The starting design was an antibody Fv set against a lipoyl-binding domain-containing protein from Planctomycetia.

Target: MTSSAFYEVRIPDFEIPAARLFLTAWLSSSGTHVESDDPLCEICAGDIVIEIMAKRNGVFYHAAVDVDDELVTGTLIGKIELESQFKR

Starting design: VH: EVKLDETGGGLVQPGRPMKLSCVASGFTFSDYRMNWVRQSPEKGLEWVAQILKEFLGYETYYSDSVKGRFTISRDDSKSSVYLQMNNLRAEDMGIYYCTSTRFSTDYWGQGTLVTVSA VL: DVVMTQTPLSLPVSLGDQASISCRSSQSLLNRRIKTDVHWYLQKPGQSPKLLIYKTKDRASGVPDRFSGSGSGTDFTLKISRVEAEDLGVYFCSQILNHKETFGGGTKLEIK

Folding the sequences together gives this model.
Amino acid sequence: MTSSAFYEVRIPDFEIPAARLFLTAWLSSSGTHVESDDPLCEICAGDIVIEIMAKRNGVFYHAAVDVDDELVTGTLIGKIELESQFKR
Amino acid sequence: EVKLDETGGGLVQPGRPMKLSCVASGFTFSDYRMNWVRQSPEKGLEWVAQILKEFLGYETYYSDSVKGRFTISRDDSKSSVYLQMNNLRAEDMGIYYCTSTRFSTDYWGQGTLVTVSA
Amino acid sequence: DVVMTQTPLSLPVSLGDQASISCRSSQSLLNRRIKTDVHWYLQKPGQSPKLLIYKTKDRASGVPDRFSGSGSGTDFTLKISRVEAEDLGVYFCSQILNHKETFGGGTKLEIK
Repeated sequence: MTSSAFYEVRIPDFEIPAARLFLTAWLSSSGTHVESDDPLCEICAGDIVIEIMAKRNGVFYHAAVDVDDELVTGTLIGKIELESQFKR
Repeated sequence: EVKLDETGGGLVQPGRPMKLSCVASGFTFSDYRMNWVRQSPEKGLEWVAQILKEFLGYETYYSDSVKGRFTISRDDSKSSVYLQMNNLRAEDMGIYYCTSTRFSTDYWGQGTLVTVSA
Repeated sequence: DVVMTQTPLSLPVSLGDQASISCRSSQSLLNRRIKTDVHWYLQKPGQSPKLLIYKTKDRASGVPDRFSGSGSGTDFTLKISRVEAEDLGVYFCSQILNHKETFGGGTKLEIK
């Protein structure tokens, strides 16, 4: 229980007034290894398309969010289980 | 020394249940996702089920071929993972491996044989 | 479901030869934008499979550098620059999509 280190991937405040946000695609599969700057998912805000990138290396797990679900600032879209320096 | 020790296999009639167990040692069991993978001459290697760590809510995933019939579970206090198999079919026959995964680390047991025969 | 197709089914070699094994994924038919990676395993006679390559090109701990992985999209390759006796066995590729792992049918590396 205490040995897990995770980075929470949450929808940031995009500062787009009145835009509704939707998850339009996953770009990284759940349970797979990702590296920093790997694209995780695609969000739309009206006509604007935004890719959410990984900020850390590790194993990416999807939250309970499906394609076409509406999102808000702070919505958890996934977690990255962080690597230790001794895992390589 | 890492060990994954599967038990519970044997002969079972179609439609009957069977429970597999796997006991782990030599690593911090609670840090690892656990899986069952089976191997048969006809179908090769097939992933069966996965259970995540406590911090990830012990979420479970199943192949479509077993969903609704099989249940994976774990008991971290006993360093053990289980596979409850209900309504067994001929296509479920094979060697069942317990596996553990953390990042680039991947451990496999020696397997336990499940034979489904009338 | 993803289908992983390996070729060849059997690969007879002499020790010291270069060997190349291919793996093709059907995953791109489902979502062309999903990042794809392949893992490689070696199953030696009488043993369970052991991880060799993960994330297409990264060697697992203790795997010698004569093993290399490459590929992207749907086509992936494992190469062995100089086959040694300890390399003999059956090689499997795999791909994970949303926790569900699919394995290739295997390639047996054996001496001529």

Numbering runs sequentially along each chain; residues marked heavy or light belong to the antibody, and all others to the target. Nothing was measured: the structures, and every effect on binding, came from computational prediction.

The heavy chain lay across the target's strands. Heavy Leu52, Phe55 and Leu56 together covered Phe6 and Tyr61, heavy Phe103 rested on Val59 and Glu83, and heavy Lys53 paired with Glu81. Heavy Arg33 hydrogen-bonded to the Gly31 backbone. Light Asn98 and His99 held the loop at Ser29 and Ser30, while light Arg33, Lys35 and Lys55 formed salt bridges with Glu42, Asp38 and Glu35, respectively.

The first mutant changed heavy glutamate 54 to lysine and heavy serine 104 to arginine. The glutamate had no lasting contact, and the serine only grazed Lys87. Predicted affinity rose, and this mutant became the template, the design on which further edits were made. Heavy Arg104 formed a salt bridge with Glu83, a plausible source of the gain, while heavy Lys54 found no partner.

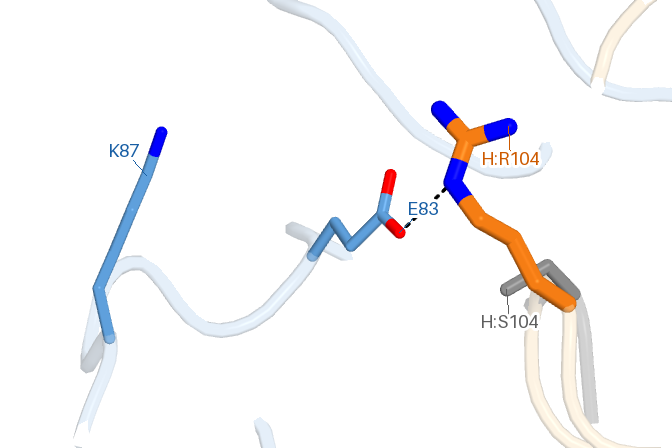
Heavy serine 104 to arginine near Glu83 and Lys87, with the old side chain gray, the new one orange and target residues blue. The close-ups each come from a single predicted structure, whose polar contacts are dashed; the text goes by what most predictions agree on, which may be fewer bonds.

Heavy lysine 54, still without a partner, was then returned to glutamate. The reversal was predicted to be beneficial and was kept. The glutamate made no steady contact either, though heavy Arg104 gained a hydrogen bond to His33. With the arginine now the only difference from the start, the earlier gain could be assigned to it.

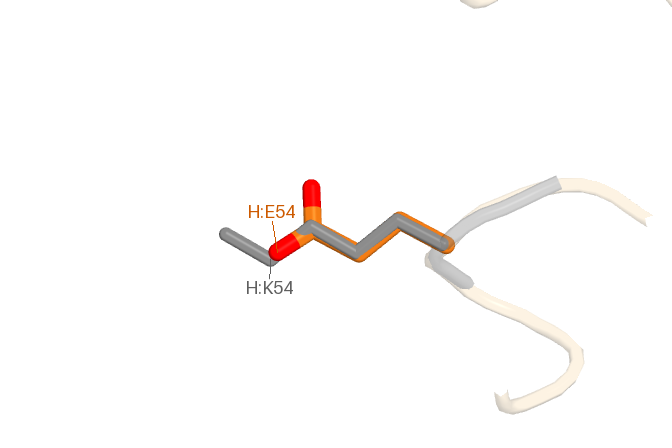
Heavy lysine 54 to glutamate, with no target residue near enough to draw.

Next came heavy phenylalanine 103 to glycine with heavy arginine 104 to serine. The ring had covered Val59, Glu81, Leu82 and Glu83; in this template the arginine reached His33 and Glu35. Predicted affinity fell sharply. No reliable binding arrangement emerged, probably because a broad packing surface and a charge pair vanished together.

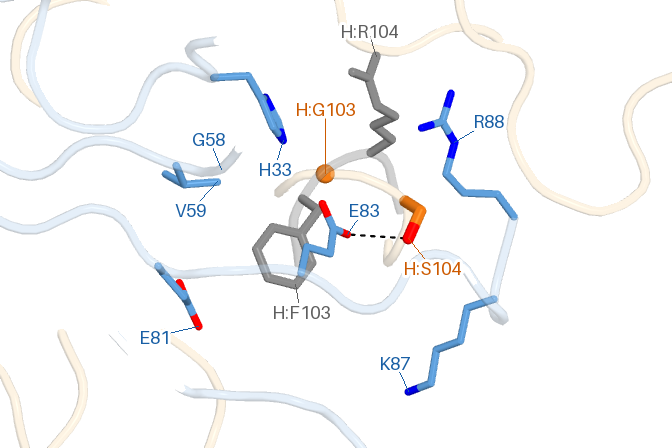
Heavy phenylalanine 103 to glycine and arginine 104 to serine, near His33, Val59, Glu81 and Glu83.

Heavy phenylalanine 55, which leaned on Phe6, was changed to glutamine. In this template the edit was predicted to be strongly deleterious. The antibody could not be placed with confidence, suggesting that it relied on that aromatic contact in these surroundings.

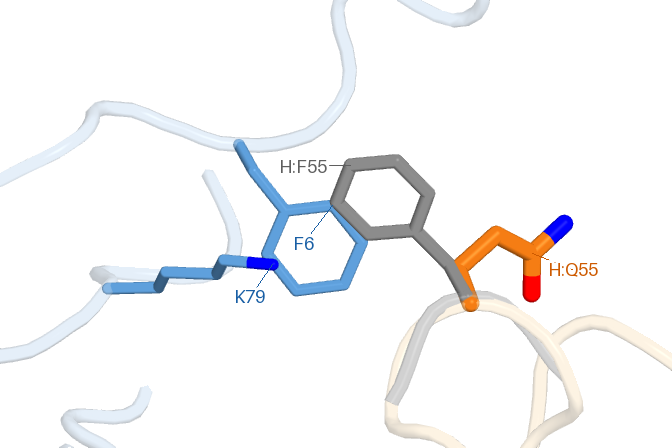
Heavy phenylalanine 55 to glutamine, overlaid on the template's pose beside Phe6 and Lys79.

Another mutant combined heavy leucine 56 to tyrosine with light asparagine 98 to phenylalanine. The leucine touched Phe6 and Tyr61, and the asparagine hydrogen-bonded to Ser29 and Ser30. A large fall in predicted affinity followed, leaving the pose uncertain. Crowding by either ring, or loss of the amide's hydrogen bonds, could have been responsible.

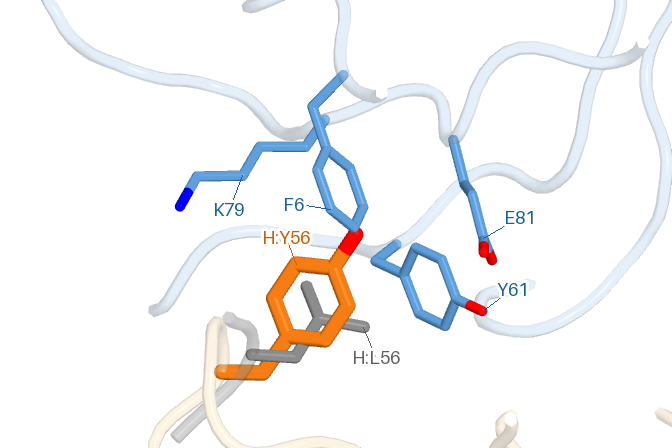
Heavy leucine 56 to tyrosine, overlaid on the template's pose near Phe6 and Tyr61.

Heavy arginine 104 to leucine was paired with light histidine 99 to threonine. The arginine engaged His33 and Glu35; the histidine hydrogen-bonded to Ser30 and lay against Tyr61. The pair was predicted to be highly deleterious, and no dependable pose was found. Leucine cannot form a salt bridge, and threonine may have been too short to serve both partners.

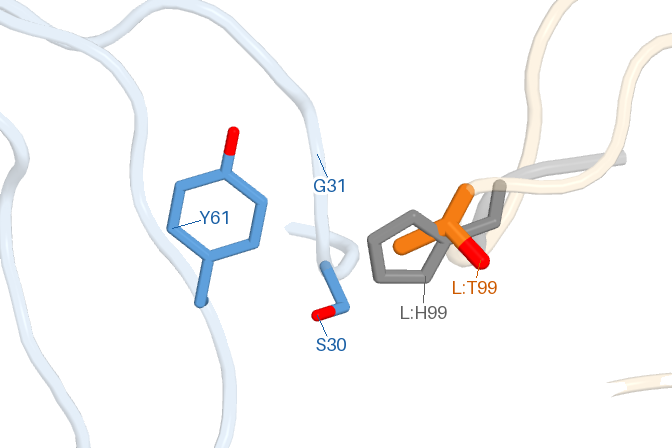
Light histidine 99 to threonine near Ser30, Gly31 and Tyr61.

Heavy arginine 102 to asparagine came with light isoleucine 34 to serine. The arginine only brushed Glu81, whereas the isoleucine lay along Trp26 to Ser29. Predicted affinity fell steeply, and the complex lacked a trustworthy pose. Lost hydrophobic cover over that stretch was a plausible cause, although the arginine's charge may also have mattered.

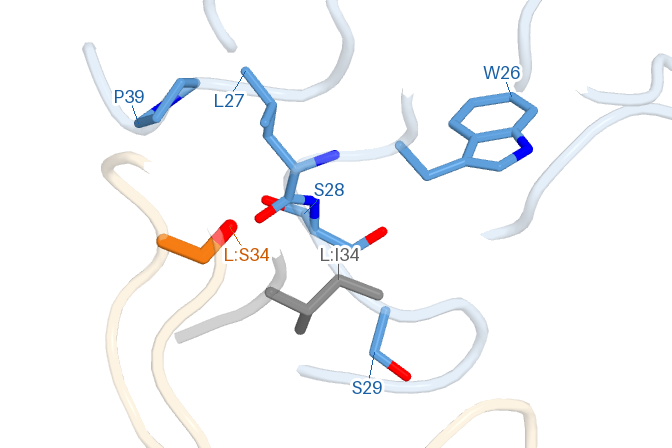
Light isoleucine 34 to serine, overlaid on the template's pose beside Trp26, Leu27, Ser28 and Ser29.

Heavy lysine 53, which formed a salt bridge with Glu81, was changed to proline. This was predicted to be strongly deleterious. Proline made no steady contact, and although heavy Arg33 and Arg102 took up Glu81, heavy Arg33 let go of Gly31. Proline's constrained backbone may have distorted the loop.

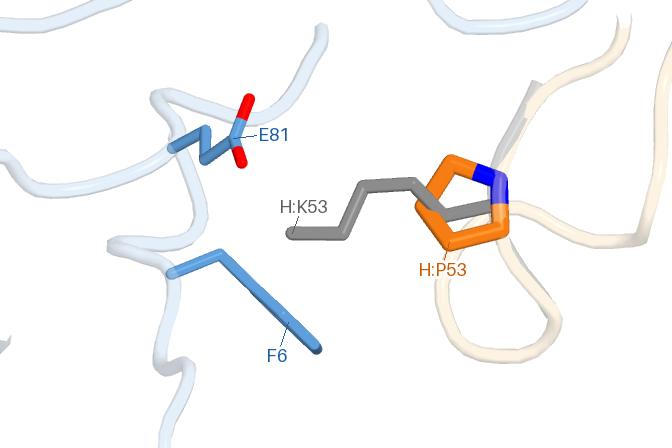
Heavy lysine 53 to proline near Phe6 and Glu81.

The same heavy lysine 53, partner of Glu81, was next changed to isoleucine. Predicted affinity rose, and the mutant became the template. Isoleucine packed against Phe6, apparently a worthwhile trade for a salt bridge. Proline's penalty was therefore unlikely to have come from lost charge alone.

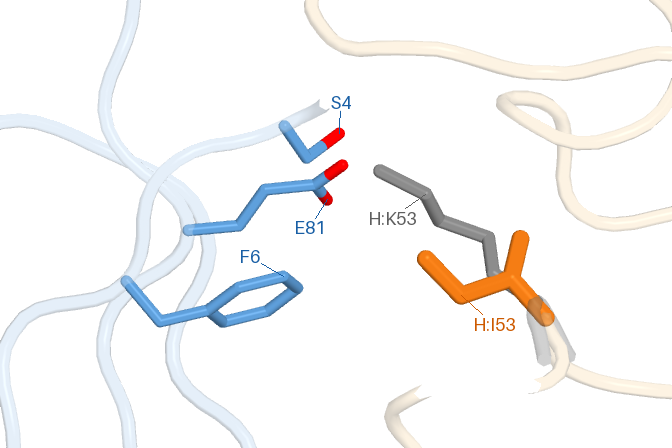
Heavy lysine 53 to isoleucine near Ser4, Phe6 and Glu81.

Light tyrosine 54 to leucine was combined with light histidine 99 to serine. The tyrosine, a framework residue, rested on His33, and the histidine spanned Ser30 and Tyr61. Predicted affinity fell a long way, with no convincing pose remaining. Both edits removed rings that lay against the target, so either could have contributed.

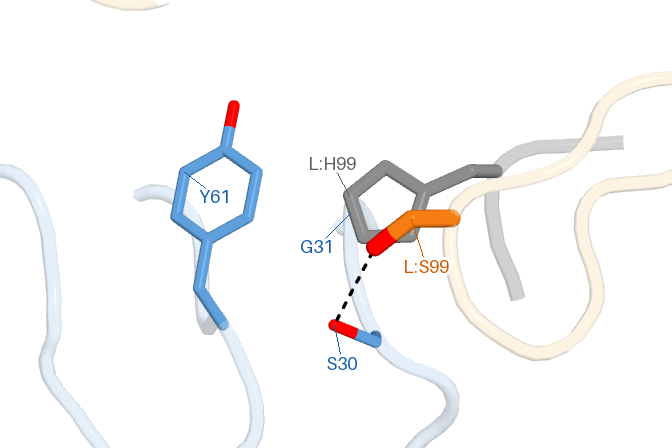
Light histidine 99 to serine near Ser30, Gly31 and Tyr61.

Light histidine 99 to phenylalanine, made alone, again replaced the residue touching Ser30 and Tyr61. It was predicted to be severely deleterious. The new ring packed against Ser30, Gly31 and Tyr61, but the hydrogen bonds to Ser30 disappeared, as did heavy Arg33's bond to Gly31. Ring packing without polar atoms seemed insufficient here.

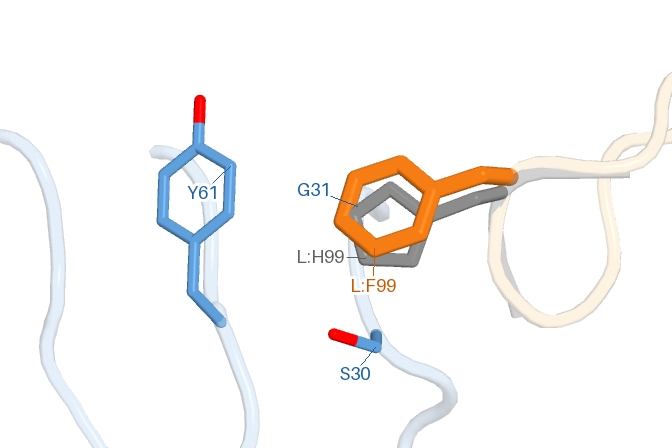
Light histidine 99 to phenylalanine beside Ser30, Gly31 and Tyr61.

Light isoleucine 34 to phenylalanine accompanied light asparagine 98 to leucine. The isoleucine contacted Leu27 and Ser29, and the asparagine bonded to Ser29 and Ser30. The result was a large fall in predicted affinity. Phenylalanine lost Leu27, and leucine kept only the backbone bond to Ser29. Leucine resembles asparagine in size but has no side-chain hydrogen bonds to offer, which may explain part of the loss.

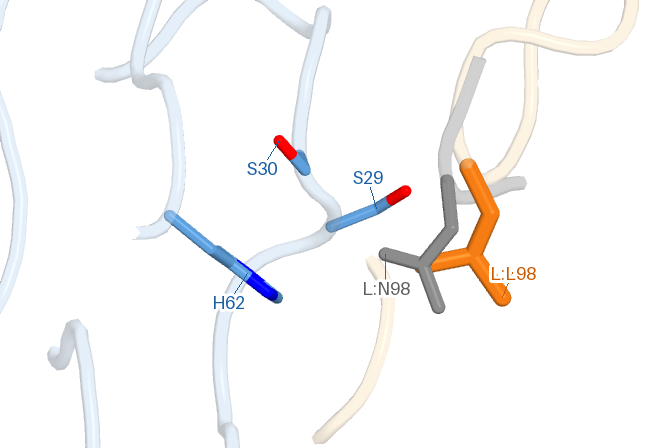
Light asparagine 98 to leucine near Ser29, Ser30 and His62.

Heavy aspartate 31, in faint contact with Thr2, Ser3, Ser4 and Glu81, was changed to lysine. The edit was predicted to be strongly deleterious. Lysine merely grazed Glu81, the antibody shifted, and heavy Arg33 lost its hold on Gly31 and Tyr61. The aspartate's own slight contacts did not explain so large an effect.

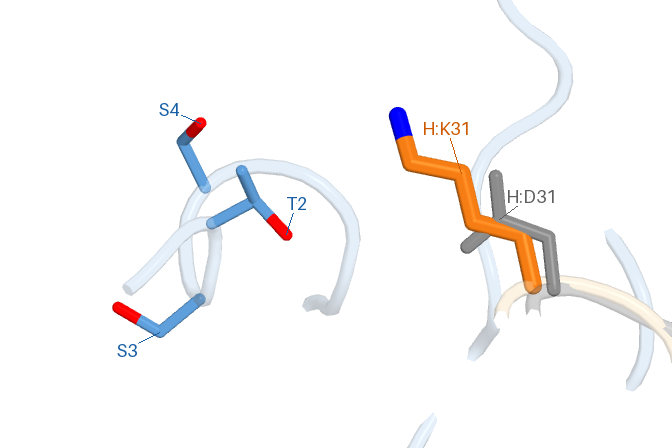
Heavy aspartate 31 to lysine near Thr2, Ser3 and Ser4.

Light arginine 33 to glutamine was made alongside light isoleucine 34 to valine. Both old residues packed against Leu27; the arginine also paired with Glu42, and the isoleucine touched Ser29. Predicted affinity fell. The shorter replacements scarcely reached Leu27 and the salt bridge was gone, suggesting that reach, charge or both counted.

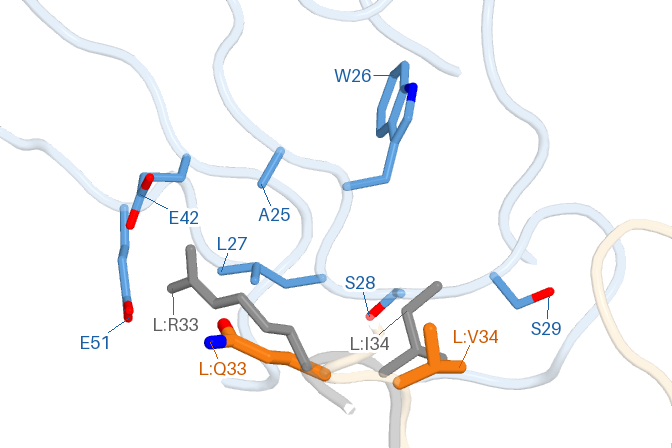
Light arginine 33 to glutamine and isoleucine 34 to valine, near Leu27, Ser29 and Glu42.

Heavy phenylalanine 55 to glutamine returned, now with light arginine 32 to serine. The phenylalanine touched Phe6 and Lys79, while the arginine had no stable contact. The combination was predicted to be beneficial and became the template. Glutamine still packed against Phe6. The serine made no steady contact, but its neighbors light Arg33 and Ile34 gained Ala25 and Trp26. Since the same glutamine had fared badly before, its effect seemed to depend on context: heavy Ile53, light Ser32 or both may have made the ring dispensable.

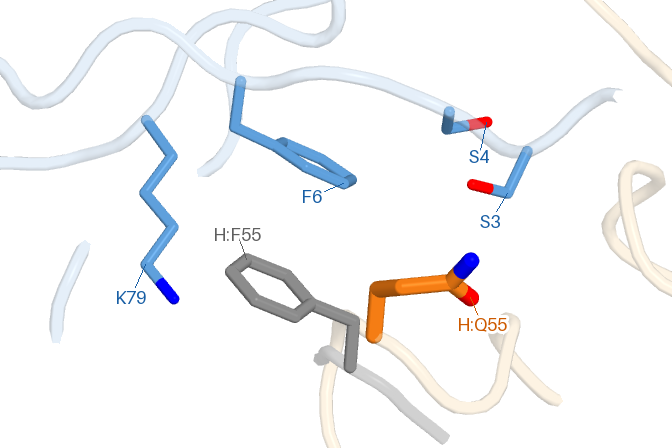
Heavy phenylalanine 55 to glutamine near Ser4, Phe6 and Lys79.

Heavy aspartate 31 to phenylalanine was joined with light asparagine 98 to leucine. The aspartate skimmed the target's N-terminus and Glu81, and the asparagine held Ser29 and Ser30. Predicted affinity fell sharply. The ring packed against Thr2 and Ser3, but the antibody shifted, and leucine again retained only the backbone bond. Both larger replacements for heavy Asp31 thus came with a displaced pose, though here the leucine could have shared the blame.

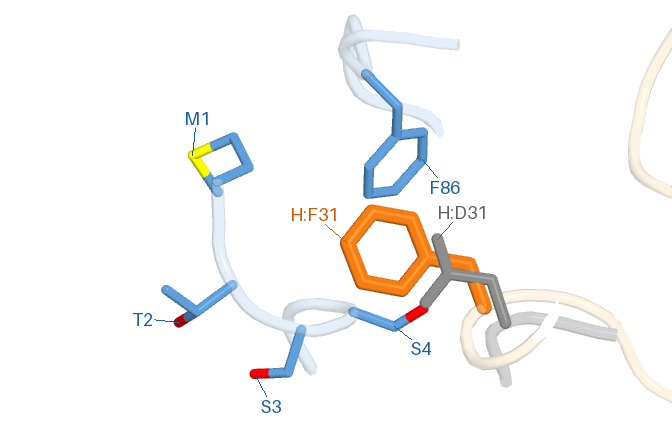
Heavy aspartate 31 to phenylalanine near Thr2, Ser3 and Ser4.

Light histidine 99, still bridging Ser30 and Tyr61, was changed to asparagine. This was predicted to be deleterious. Asparagine preserved the hydrogen bonds to Ser30 but lost Tyr61, the converse of phenylalanine. Histidine probably suited the site because it supplied both polar atoms and a flat ring.

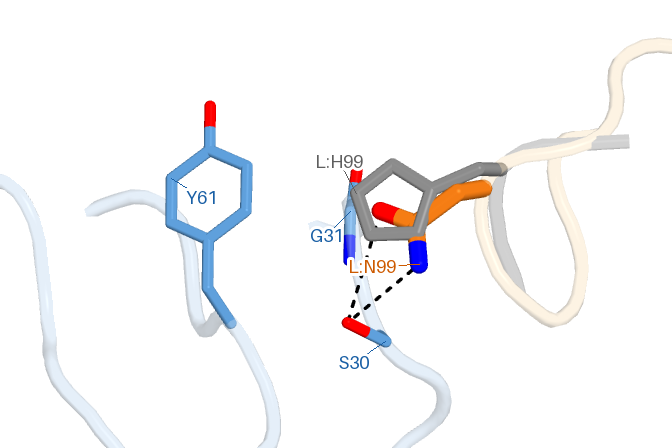
Light histidine 99 to asparagine near Ser30, Gly31 and Tyr61.

Heavy threonine 101 to aspartate was paired with light asparagine 31 to histidine; neither old residue had a steady contact. The mutant was predicted to be neutral, and the template stayed. Neither new residue engaged the target. Heavy Arg102 gained a salt bridge with Glu81 while light Asp58 approached the like-charged Glu35, changes that may have canceled.

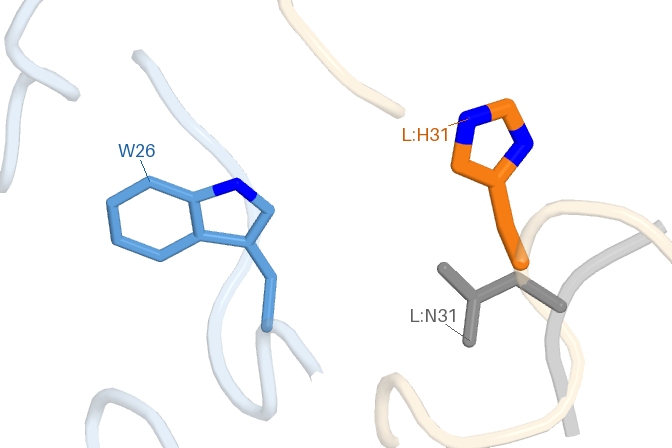
Light asparagine 31 to histidine near Trp26.

The best design overall carried heavy lysine 53 to isoleucine, heavy phenylalanine 55 to glutamine, heavy serine 104 to arginine and light arginine 32 to serine. Its interface was modeled with confidence, and its predicted affinity was far above that of the start.

Final design: VH: EVKLDETGGGLVQPGRPMKLSCVASGFTFSDYRMNWVRQSPEKGLEWVAQILIEQLGYETYYSDSVKGRFTISRDDSKSSVYLQMNNLRAEDMGIYYCTSTRFRTDYWGQGTLVTVSA VL: DVVMTQTPLSLPVSLGDQASISCRSSQSLLNSRIKTDVHWYLQKPGQSPKLLIYKTKDRASGVPDRFSGSGSGTDFTLKISRVEAEDLGVYFCSQILNHKETFGGGTKLEIK

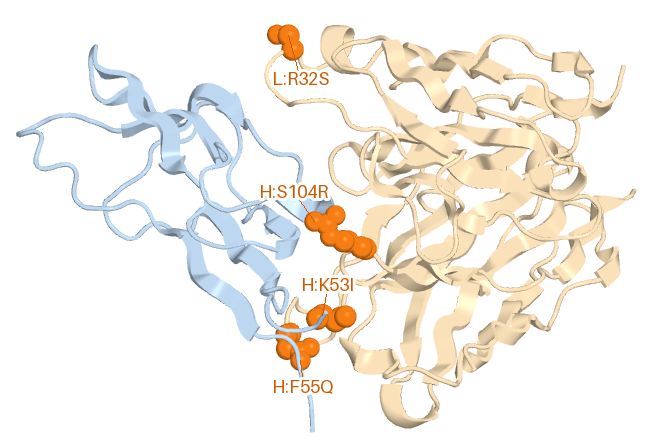
The final complex, with the target pale blue, the antibody pale orange and side chains that differ from the start as orange spheres.

Against this target, the predictions favored hydrophobic cover over the strands: heavy Leu52 and Leu56 on Tyr61 and Phe6, and a large ring at heavy 103 over Val59 and Leu82. Isoleucine was preferred at heavy 53, though its Phe6 contact did not persist in the final model, and glutamine at heavy 55 was favored only in the presence of heavy Ile53 and light Ser32. Arginines suited the acidic edges, with heavy 104 reaching Glu83 and light 33 reaching Glu42. Along Trp26 to Gly31, the preferred pattern was isoleucine at light 34, a hydrogen-bonding amide at light 98, arginine at heavy 33 and, most directly tested, histidine at light 99.

The predictions disfavored proline at heavy 53, lysine at heavy 31 or 54, and replacement of light His99. Mutants that put a hydrophobic residue at light 98, shrank light Ile34 or removed heavy Phe103 also lost predicted affinity, although each carried a second edit.